The starting design was a 74-residue minibinder with two helices, modeled against the medium/long-chain acyl-CoA thioesterase YigI from Pseudomonadota.

Target: MSGTEFSAEDGRAAVEAIISRSPYLSWLGLSVSDLQLGRIAAKARWREEWVANPVIGQTQGGILASLVDFAANFALFGNMGRPVLTIDLRVDYHRVAVKGDLIAEGSLVKLGRQVSVCEGRILDEEGRLIASGRGTFLTAPAEKSK

Starting design: SEAERRIRRKRRRDLALFPPAQRFVRSVIRRRAEQDGGTTPEELQAALDEADREMAFHRREDIRKYLEKLEAVQ

Predicted starting complex, target first:
Amino acid sequence: MSGTEFSAEDGRAAVEAIISRSPYLSWLGLSVSDLQLGRIAAKARWREEWVANPVIGQTQGGILASLVDFAANFALFGNMGRPVLTIDLRVDYHRVAVKGDLIAEGSLVKLGRQVSVCEGRILDEEGRLIASGRGTFLTAPAEKSK
Amino acid sequence: SEAERRIRRKRRRDLALFPPAQRFVRSVIRRRAEQDGGTTPEELQAALDEADREMAFHRREDIRKYLEKLEAVQ
């Protein structure tokens, strides 16, 4: 069927367009490495404004949580064609992130008609696990107004 | 100026993203309609039109903001 083929390259471009339109996602330094059905890989370019503790260069936990939320949410993008609302998100912090770019990876766990479950993880440039999380997302079709 | 050059580079990048982004979003809408099995051709076209309108709105807003930034740099 024409016009239904999955294109990872076009998907990457679509997420890049969303990032570019978002002041916050652009500010986080996000760029998309790969987009697949149920999966996303992205990179976040380090900036000094991420730092909470300047003595050791510790990245603020809210930055890491934002990256987990992005990765988990956009793991659905290939399936949904749009960003979805986050219902909840739980984040576990495993290692202090110091200066350096971060890798954000998202995976679909369960695709539901109303609610979907996705997870994300954040790695440093050496592949060490920095943070991970799981969330639920609103995948119900938009309701018609009355 | 350097500020103007940064703004123009961003605009050029954003415009280049639009065709592949539109292509992708439309492809997802078509695929979901096929998987649902009950989507009529009229419903499919309406969904495609709505997605195009949303994308065009964002593009127009980006252009407006771009022009405002250039004006402010003077």

The binder's first helix lay along the target's N-terminal helix and nearby loops. Binder Phe24 sat among target residues including Phe6, Gly11, Ala14 and Phe77, while binder His58 reached from the second helix to target Arg21. All structures and binding effects were computed rather than measured. Below, residues belong to the binder unless assigned to the target, and the template is the best design at that point.

## Mutant 1

The modeled complex suggested that p.Arg30Tyr greatly loosened binding relative to the template. Arg30, in the first helix, had rested against target Gly3. With tyrosine no reliable pose emerged, a larger effect than that small contact explained.

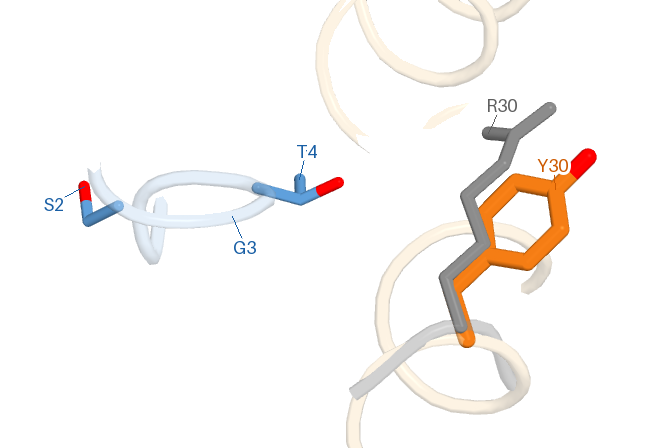
p.Arg30Tyr near target Ser2, Gly3 and Thr4, with the old side chain gray, the new one orange and target residues blue. Here and below, any dashes link polar atoms that lie close in one sampled model; the text counts only contacts that most of the models share.

## Mutant 2

The binder with p.Ala21Val was predicted to fall far short of the template. Valine still met target Ala14, but Phe24 lost target Leu35, and Arg31 lost its hydrogen bond to the target Gly78 backbone. A branched side chain may have been too bulky between the helices.

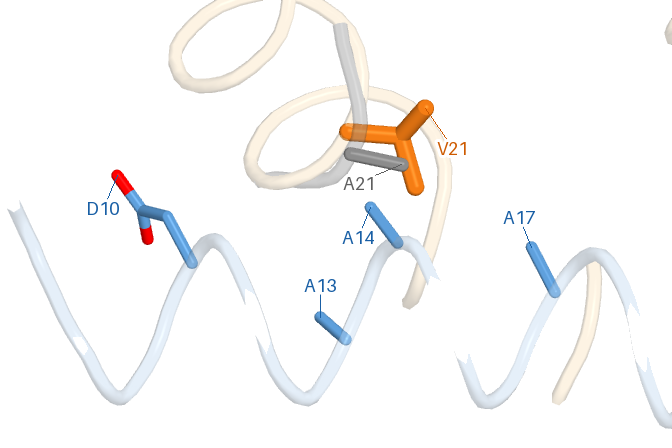
p.Ala21Val beside target Ala13, Ala14 and Ala17.

## Mutant 3

With p.His58Asn, predicted binding came out stronger, and this mutant became the template. Asparagine lay against target Arg21 as histidine had. Asp62 gained a salt bridge to that arginine, and Arg31 gained packing against target Thr4. Removing the ring may have let the second helix settle better.

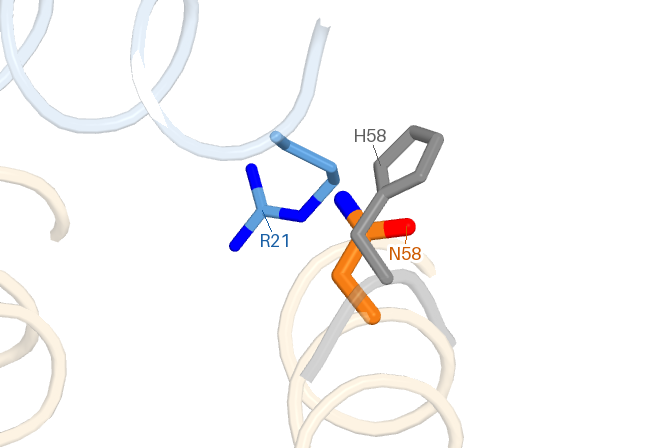
p.His58Asn beside target Arg21.

## Mutant 4

The p.Phe18Tyr/p.Glu50Ala/p.Asp62Thr mutant was judged an improved binder in the model and became the template. Tyr18 grazed target Ala17 as well as Arg21, while position 50 had no stable contact before or after. Thr62 gave up the salt bridge to target Arg21, barely reaching it. At target Ser20, a hydrogen bond from Lys10 disappeared and one from Lys65 to the backbone formed. No single mutation could be credited.

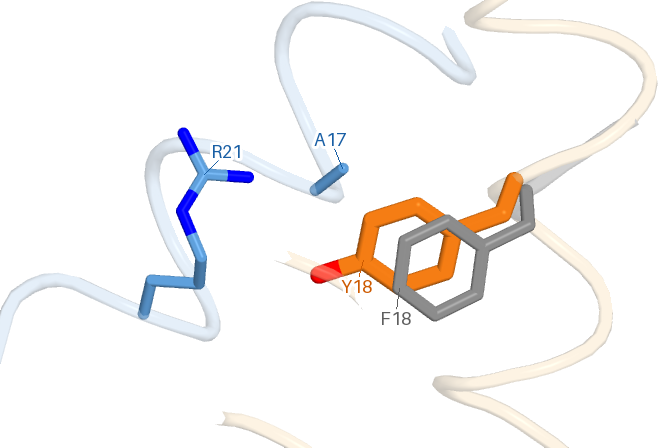
p.Phe18Tyr beside target Ala17 and Arg21.

## Mutant 5

For p.Val28Gln, the predicted outcome was a loss of affinity. Valine had packed against target Met80 and Gly81, whereas glutamine kept only Gly81. Ser27 and Arg30 also lost their contacts, and Arg31 its hydrogen bond to target Thr4. A compact hydrophobic group probably suited the methionine better than an amide did.

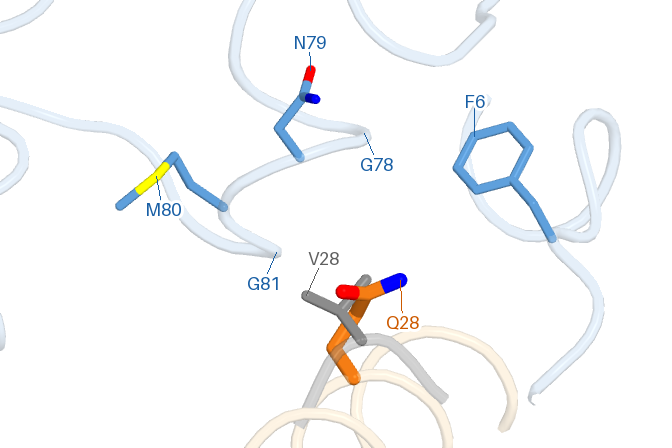
p.Val28Gln near target Gly78, Asn79, Met80 and Gly81.

## Mutant 6

Owing to p.Tyr18Val/p.Pro20Gly/p.Glu43Thr, the modeled complex weakened sharply. Val18 lost tyrosine's light contacts, Gly20 barely reached target Asp10 where proline had covered Asp10 and Ala13, and Thr43 dropped a second-helix salt bridge to target Lys144. The pose shifted, and Leu17, Arg23 and Ser27 lost packing. All three side chains were smaller, but their effects could not be separated.

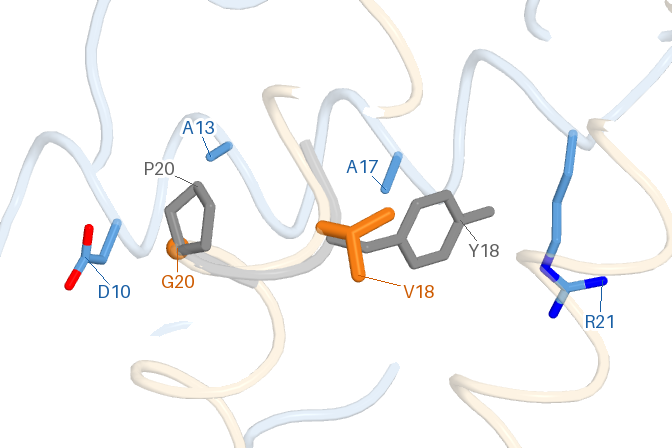
p.Pro20Gly and p.Tyr18Val near target Asp10, Ala13, Ala17 and Arg21.

## Mutant 7

Modeling suggested that p.Arg23Leu/p.Arg26Asn/p.Arg31Leu made binding much looser than the template's. Leu23 could not keep the salt bridge to target Asp10, Asn26 lost a glancing contact with target Gly3, and Leu31 neither hydrogen-bonded to nor packed against target Thr4. Ser27 and Arg30 also disengaged. The loss of polar anchors on the first helix was a plausible cause.

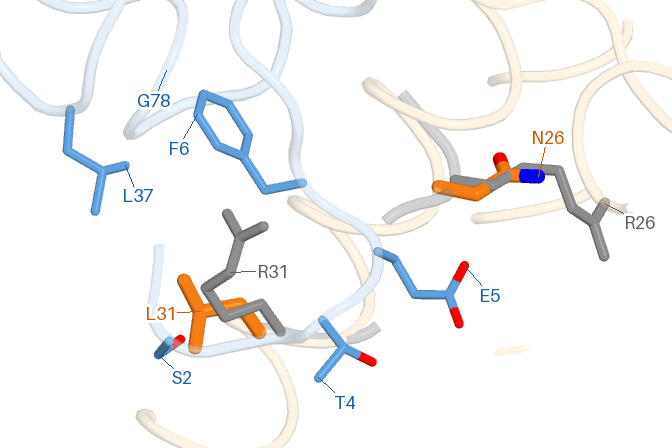
p.Arg31Leu and p.Arg26Asn near target Ser2, Thr4, Phe6 and Gly78.

## Mutant 8

The binder with p.Asn58Leu was predicted to roughly match the template, which was retained. Leucine also packed against target Arg21. Tyr18 gained a hydrogen bond to that arginine, while Ser27 lost target Thr4. Position 58 apparently did not need an amide.

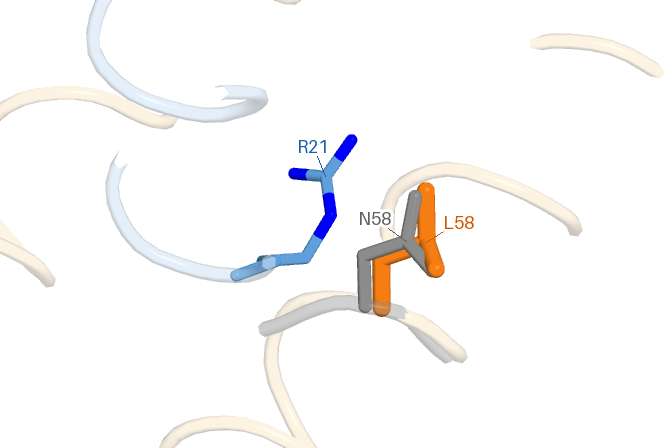
p.Asn58Leu beside target Arg21.

## Mutant 9

With p.Phe24Trp/p.Ser27Arg/p.Glu34Gln, computed binding came out far weaker, with no dependable pose. Phe24 had filled the site around target Gly11, Ala14 and Phe77, Ser27 had met target Thr4, and Glu34 had brushed target Met1 and Thr4. Crowding by tryptophan or arginine was possible, but neither was tested alone.

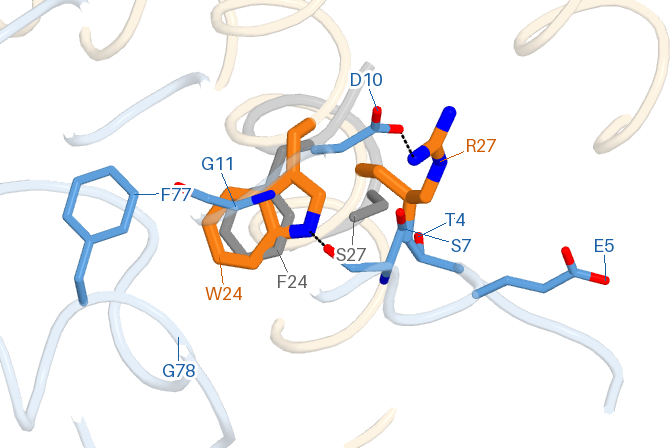
p.Phe24Trp and p.Ser27Arg near target Thr4, Asp10, Gly11 and Phe77.

## Mutant 10

The prediction for p.Asp14Asn/p.Ala21Gly/p.Phe24Ile was a severely impaired binder that could not be placed with confidence. Asp14 had only skimmed target Ser20, but the other mutations removed the methyl group facing target Ala14 and the central aromatic ring. Lost hydrophobic packing was a likely contributor.

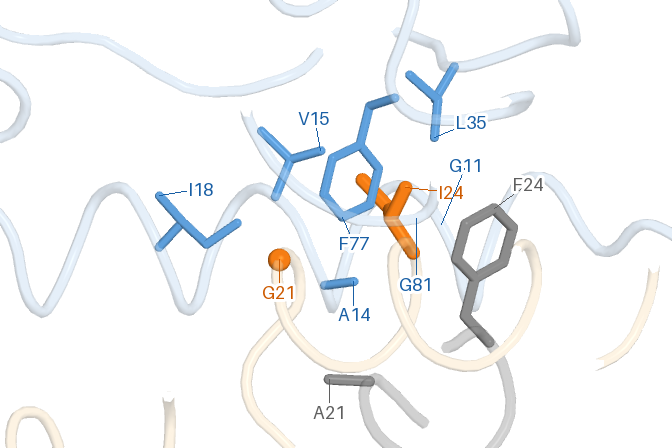
p.Phe24Ile and p.Ala21Gly, overlaid on the template pose, near target Gly11, Ala14, Leu35 and Phe77.

## Mutant 11

For p.Leu17Asn/p.Pro20Leu/p.Arg31Asn, the model indicated reduced affinity. Asn17 kept target Ala13 but lost Glu16 and Ala17, while Leu20 preserved proline's contacts. Asn31 retained the hydrogen bond to the target Thr4 backbone without the packing. Arg23 and Arg30 also lost packing, though Glu61 gained contact with target Arg21. The asparagines may have covered too little surface.

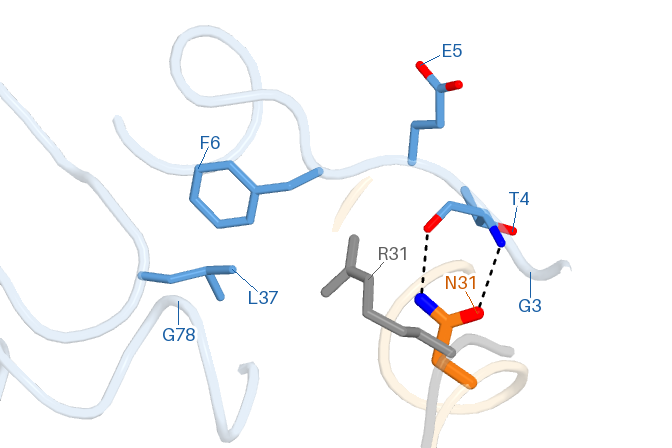
p.Arg31Asn near target Gly3, Thr4, Phe6 and Gly78.

## Mutant 12

With p.Arg26Val/p.Asn58Glu/p.Lys65Thr, the predicted complex weakened greatly and had no trustworthy pose. Arg26 had grazed target Gly3, Asn58 had met target Arg21, and Lys65 had hydrogen-bonded to the target Ser20 backbone. Threonine was probably too short for that bond, and any attraction between glutamate and the arginine did not rescue the mutant.

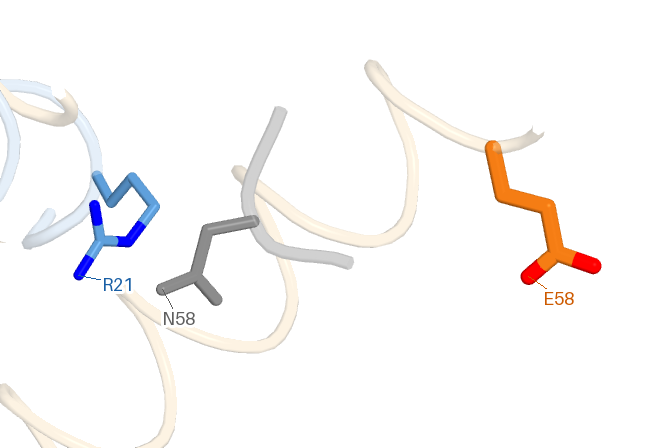
p.Asn58Glu, overlaid on the template pose, beside target Arg21.

## Mutant 13

The model suggested that p.Pro20Glu/p.Arg23His/p.Arg30Gly loosened binding drastically, leaving the pose unresolved. Pro20 and Arg23 had both contacted target Asp10, and Arg30 had met target Gly3. Adding an acid while removing the aspartate's charge partner may have caused repulsion, and glycine may have destabilized the helix.

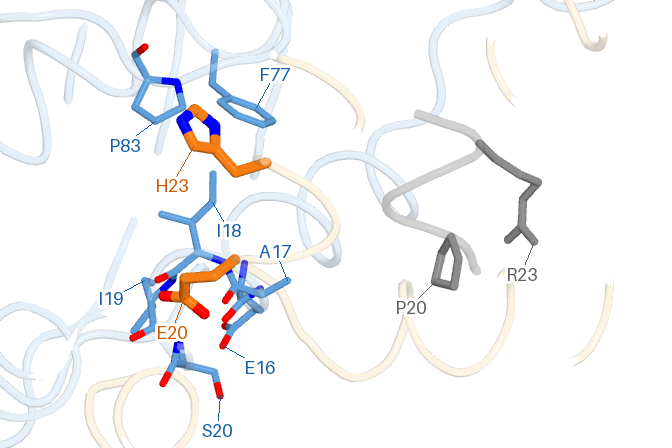
p.Pro20Glu and p.Arg23His, overlaid on the template pose, with target Glu16, Ala17, Ser20 and Arg21.

## Mutant 14

The binder with p.Arg32Met was expected to perform far below the template and yielded no credible pose. Arg32 had lain against target Met80 and, in the starting design, had hydrogen-bonded to the target Asn79 backbone. Methionine offered similar length without the charged tip, suggesting that a hydrophobic chain alone was insufficient.

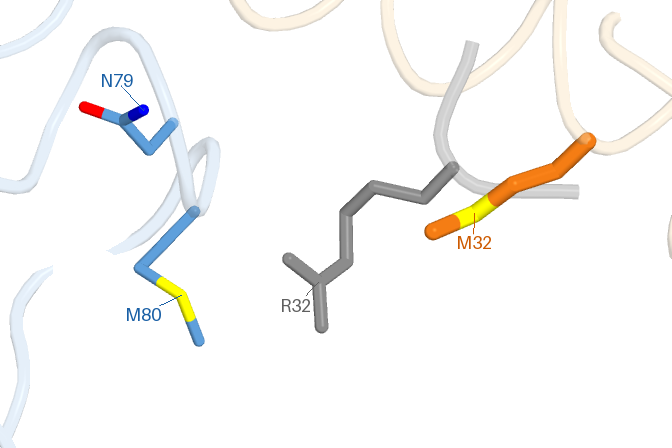
p.Arg32Met, overlaid on the template pose, near target Asn79 and Met80.

## Mutant 15

With p.Phe24Ile alone, predicted binding was far weaker than the template's, and the placement was uncertain. Phenylalanine had contacted target Phe6, Asp10, Gly11, Ala14, Phe77 and Gly78. A flat ring probably fitted over the glycines and between the aromatics in a way that branched isoleucine could not. This mutation could by itself account for mutant 10.

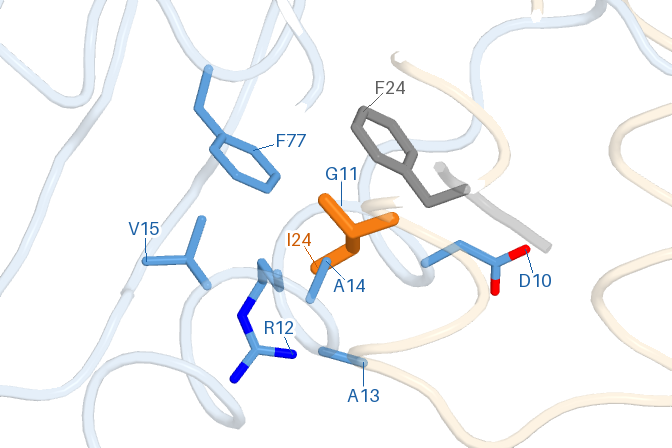
p.Phe24Ile, overlaid on the template pose, near target Asp10, Gly11, Ala14 and Phe77.

## Mutant 16

The computed verdict on p.Val25Ile/p.Arg26Gln/p.Asn58Glu was a heavily impaired binder without a settled pose. Val25 and Arg26 had only brushed target Gly81 and Gly3, respectively, and Asn58 had packed against target Arg21. These contacts did not explain the result. As in mutant 12, Glu58 came with the loss of Arg26, so neither could be singled out.

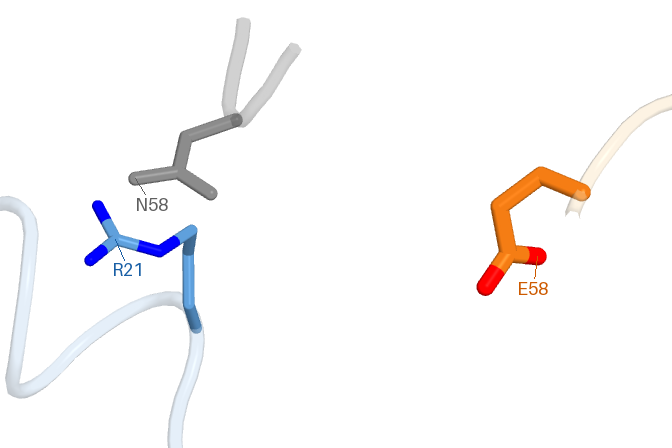
p.Asn58Glu, overlaid on the template pose, next to target Arg21.

## Mutant 17

For p.Arg23Phe/p.Arg31Trp/p.Glu34Asn, a large loss of affinity was predicted, and no convincing pose was found. Aromatic rings replaced the arginines that had bonded to target Asp10 and the Thr4 backbone, while Glu34 had been marginal. As in mutant 7, losing those polar interactions was a plausible cause.

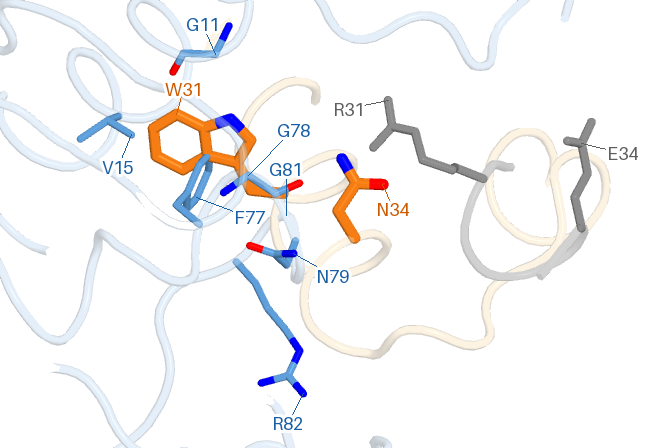
p.Arg31Trp and p.Glu34Asn, overlaid on the template pose, with target Phe77, Gly78, Asn79 and Gly81.

## Final design and target preferences

The best design was mutant 4, carrying p.Phe18Tyr/p.Glu50Ala/p.His58Asn/p.Asp62Thr. It was predicted to bind far better than the starting design, with a confidently modeled interface.

Final design: SEAERRIRRKRRRDLALYPPAQRFVRSVIRRRAEQDGGTTPEELQAALDAADREMAFNRRETIRKYLEKLEAVQ

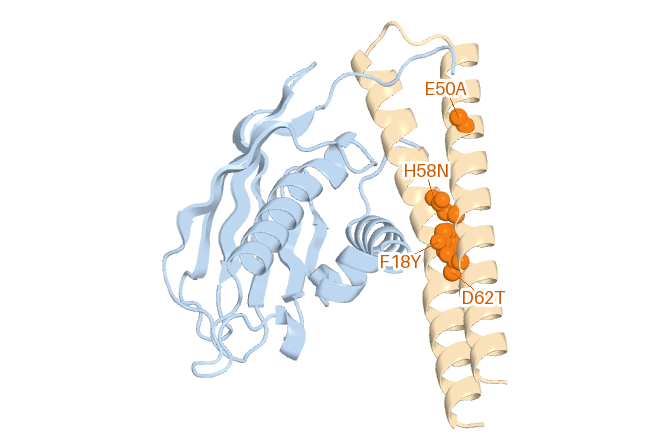
The final complex, with the target pale blue, the binder pale orange and side chains differing from the start shown as orange spheres.

The predictions favored a first helix built around Phe24, its ring set among target Phe6, Gly11, Ala14 and Phe77. Single mutations also supported a small Ala21 against target Ala14, a compact hydrophobic Val28 against target Met80, and arginines at 30 and 32. Combined mutations gave weaker support to Leu17 on the target helix, Arg23 paired with target Asp10, and Arg31 at the target Thr4 backbone.

On the second helix, the models favored asparagine or leucine at 58 facing target Arg21, with Lys65 reaching target Ser20 and Glu43 reaching target Lys144. A salt bridge from position 62 appeared dispensable. The predictions argued against branching at 21 or 24, glutamine at 28, and replacing the first helix's interface arginines with uncharged residues.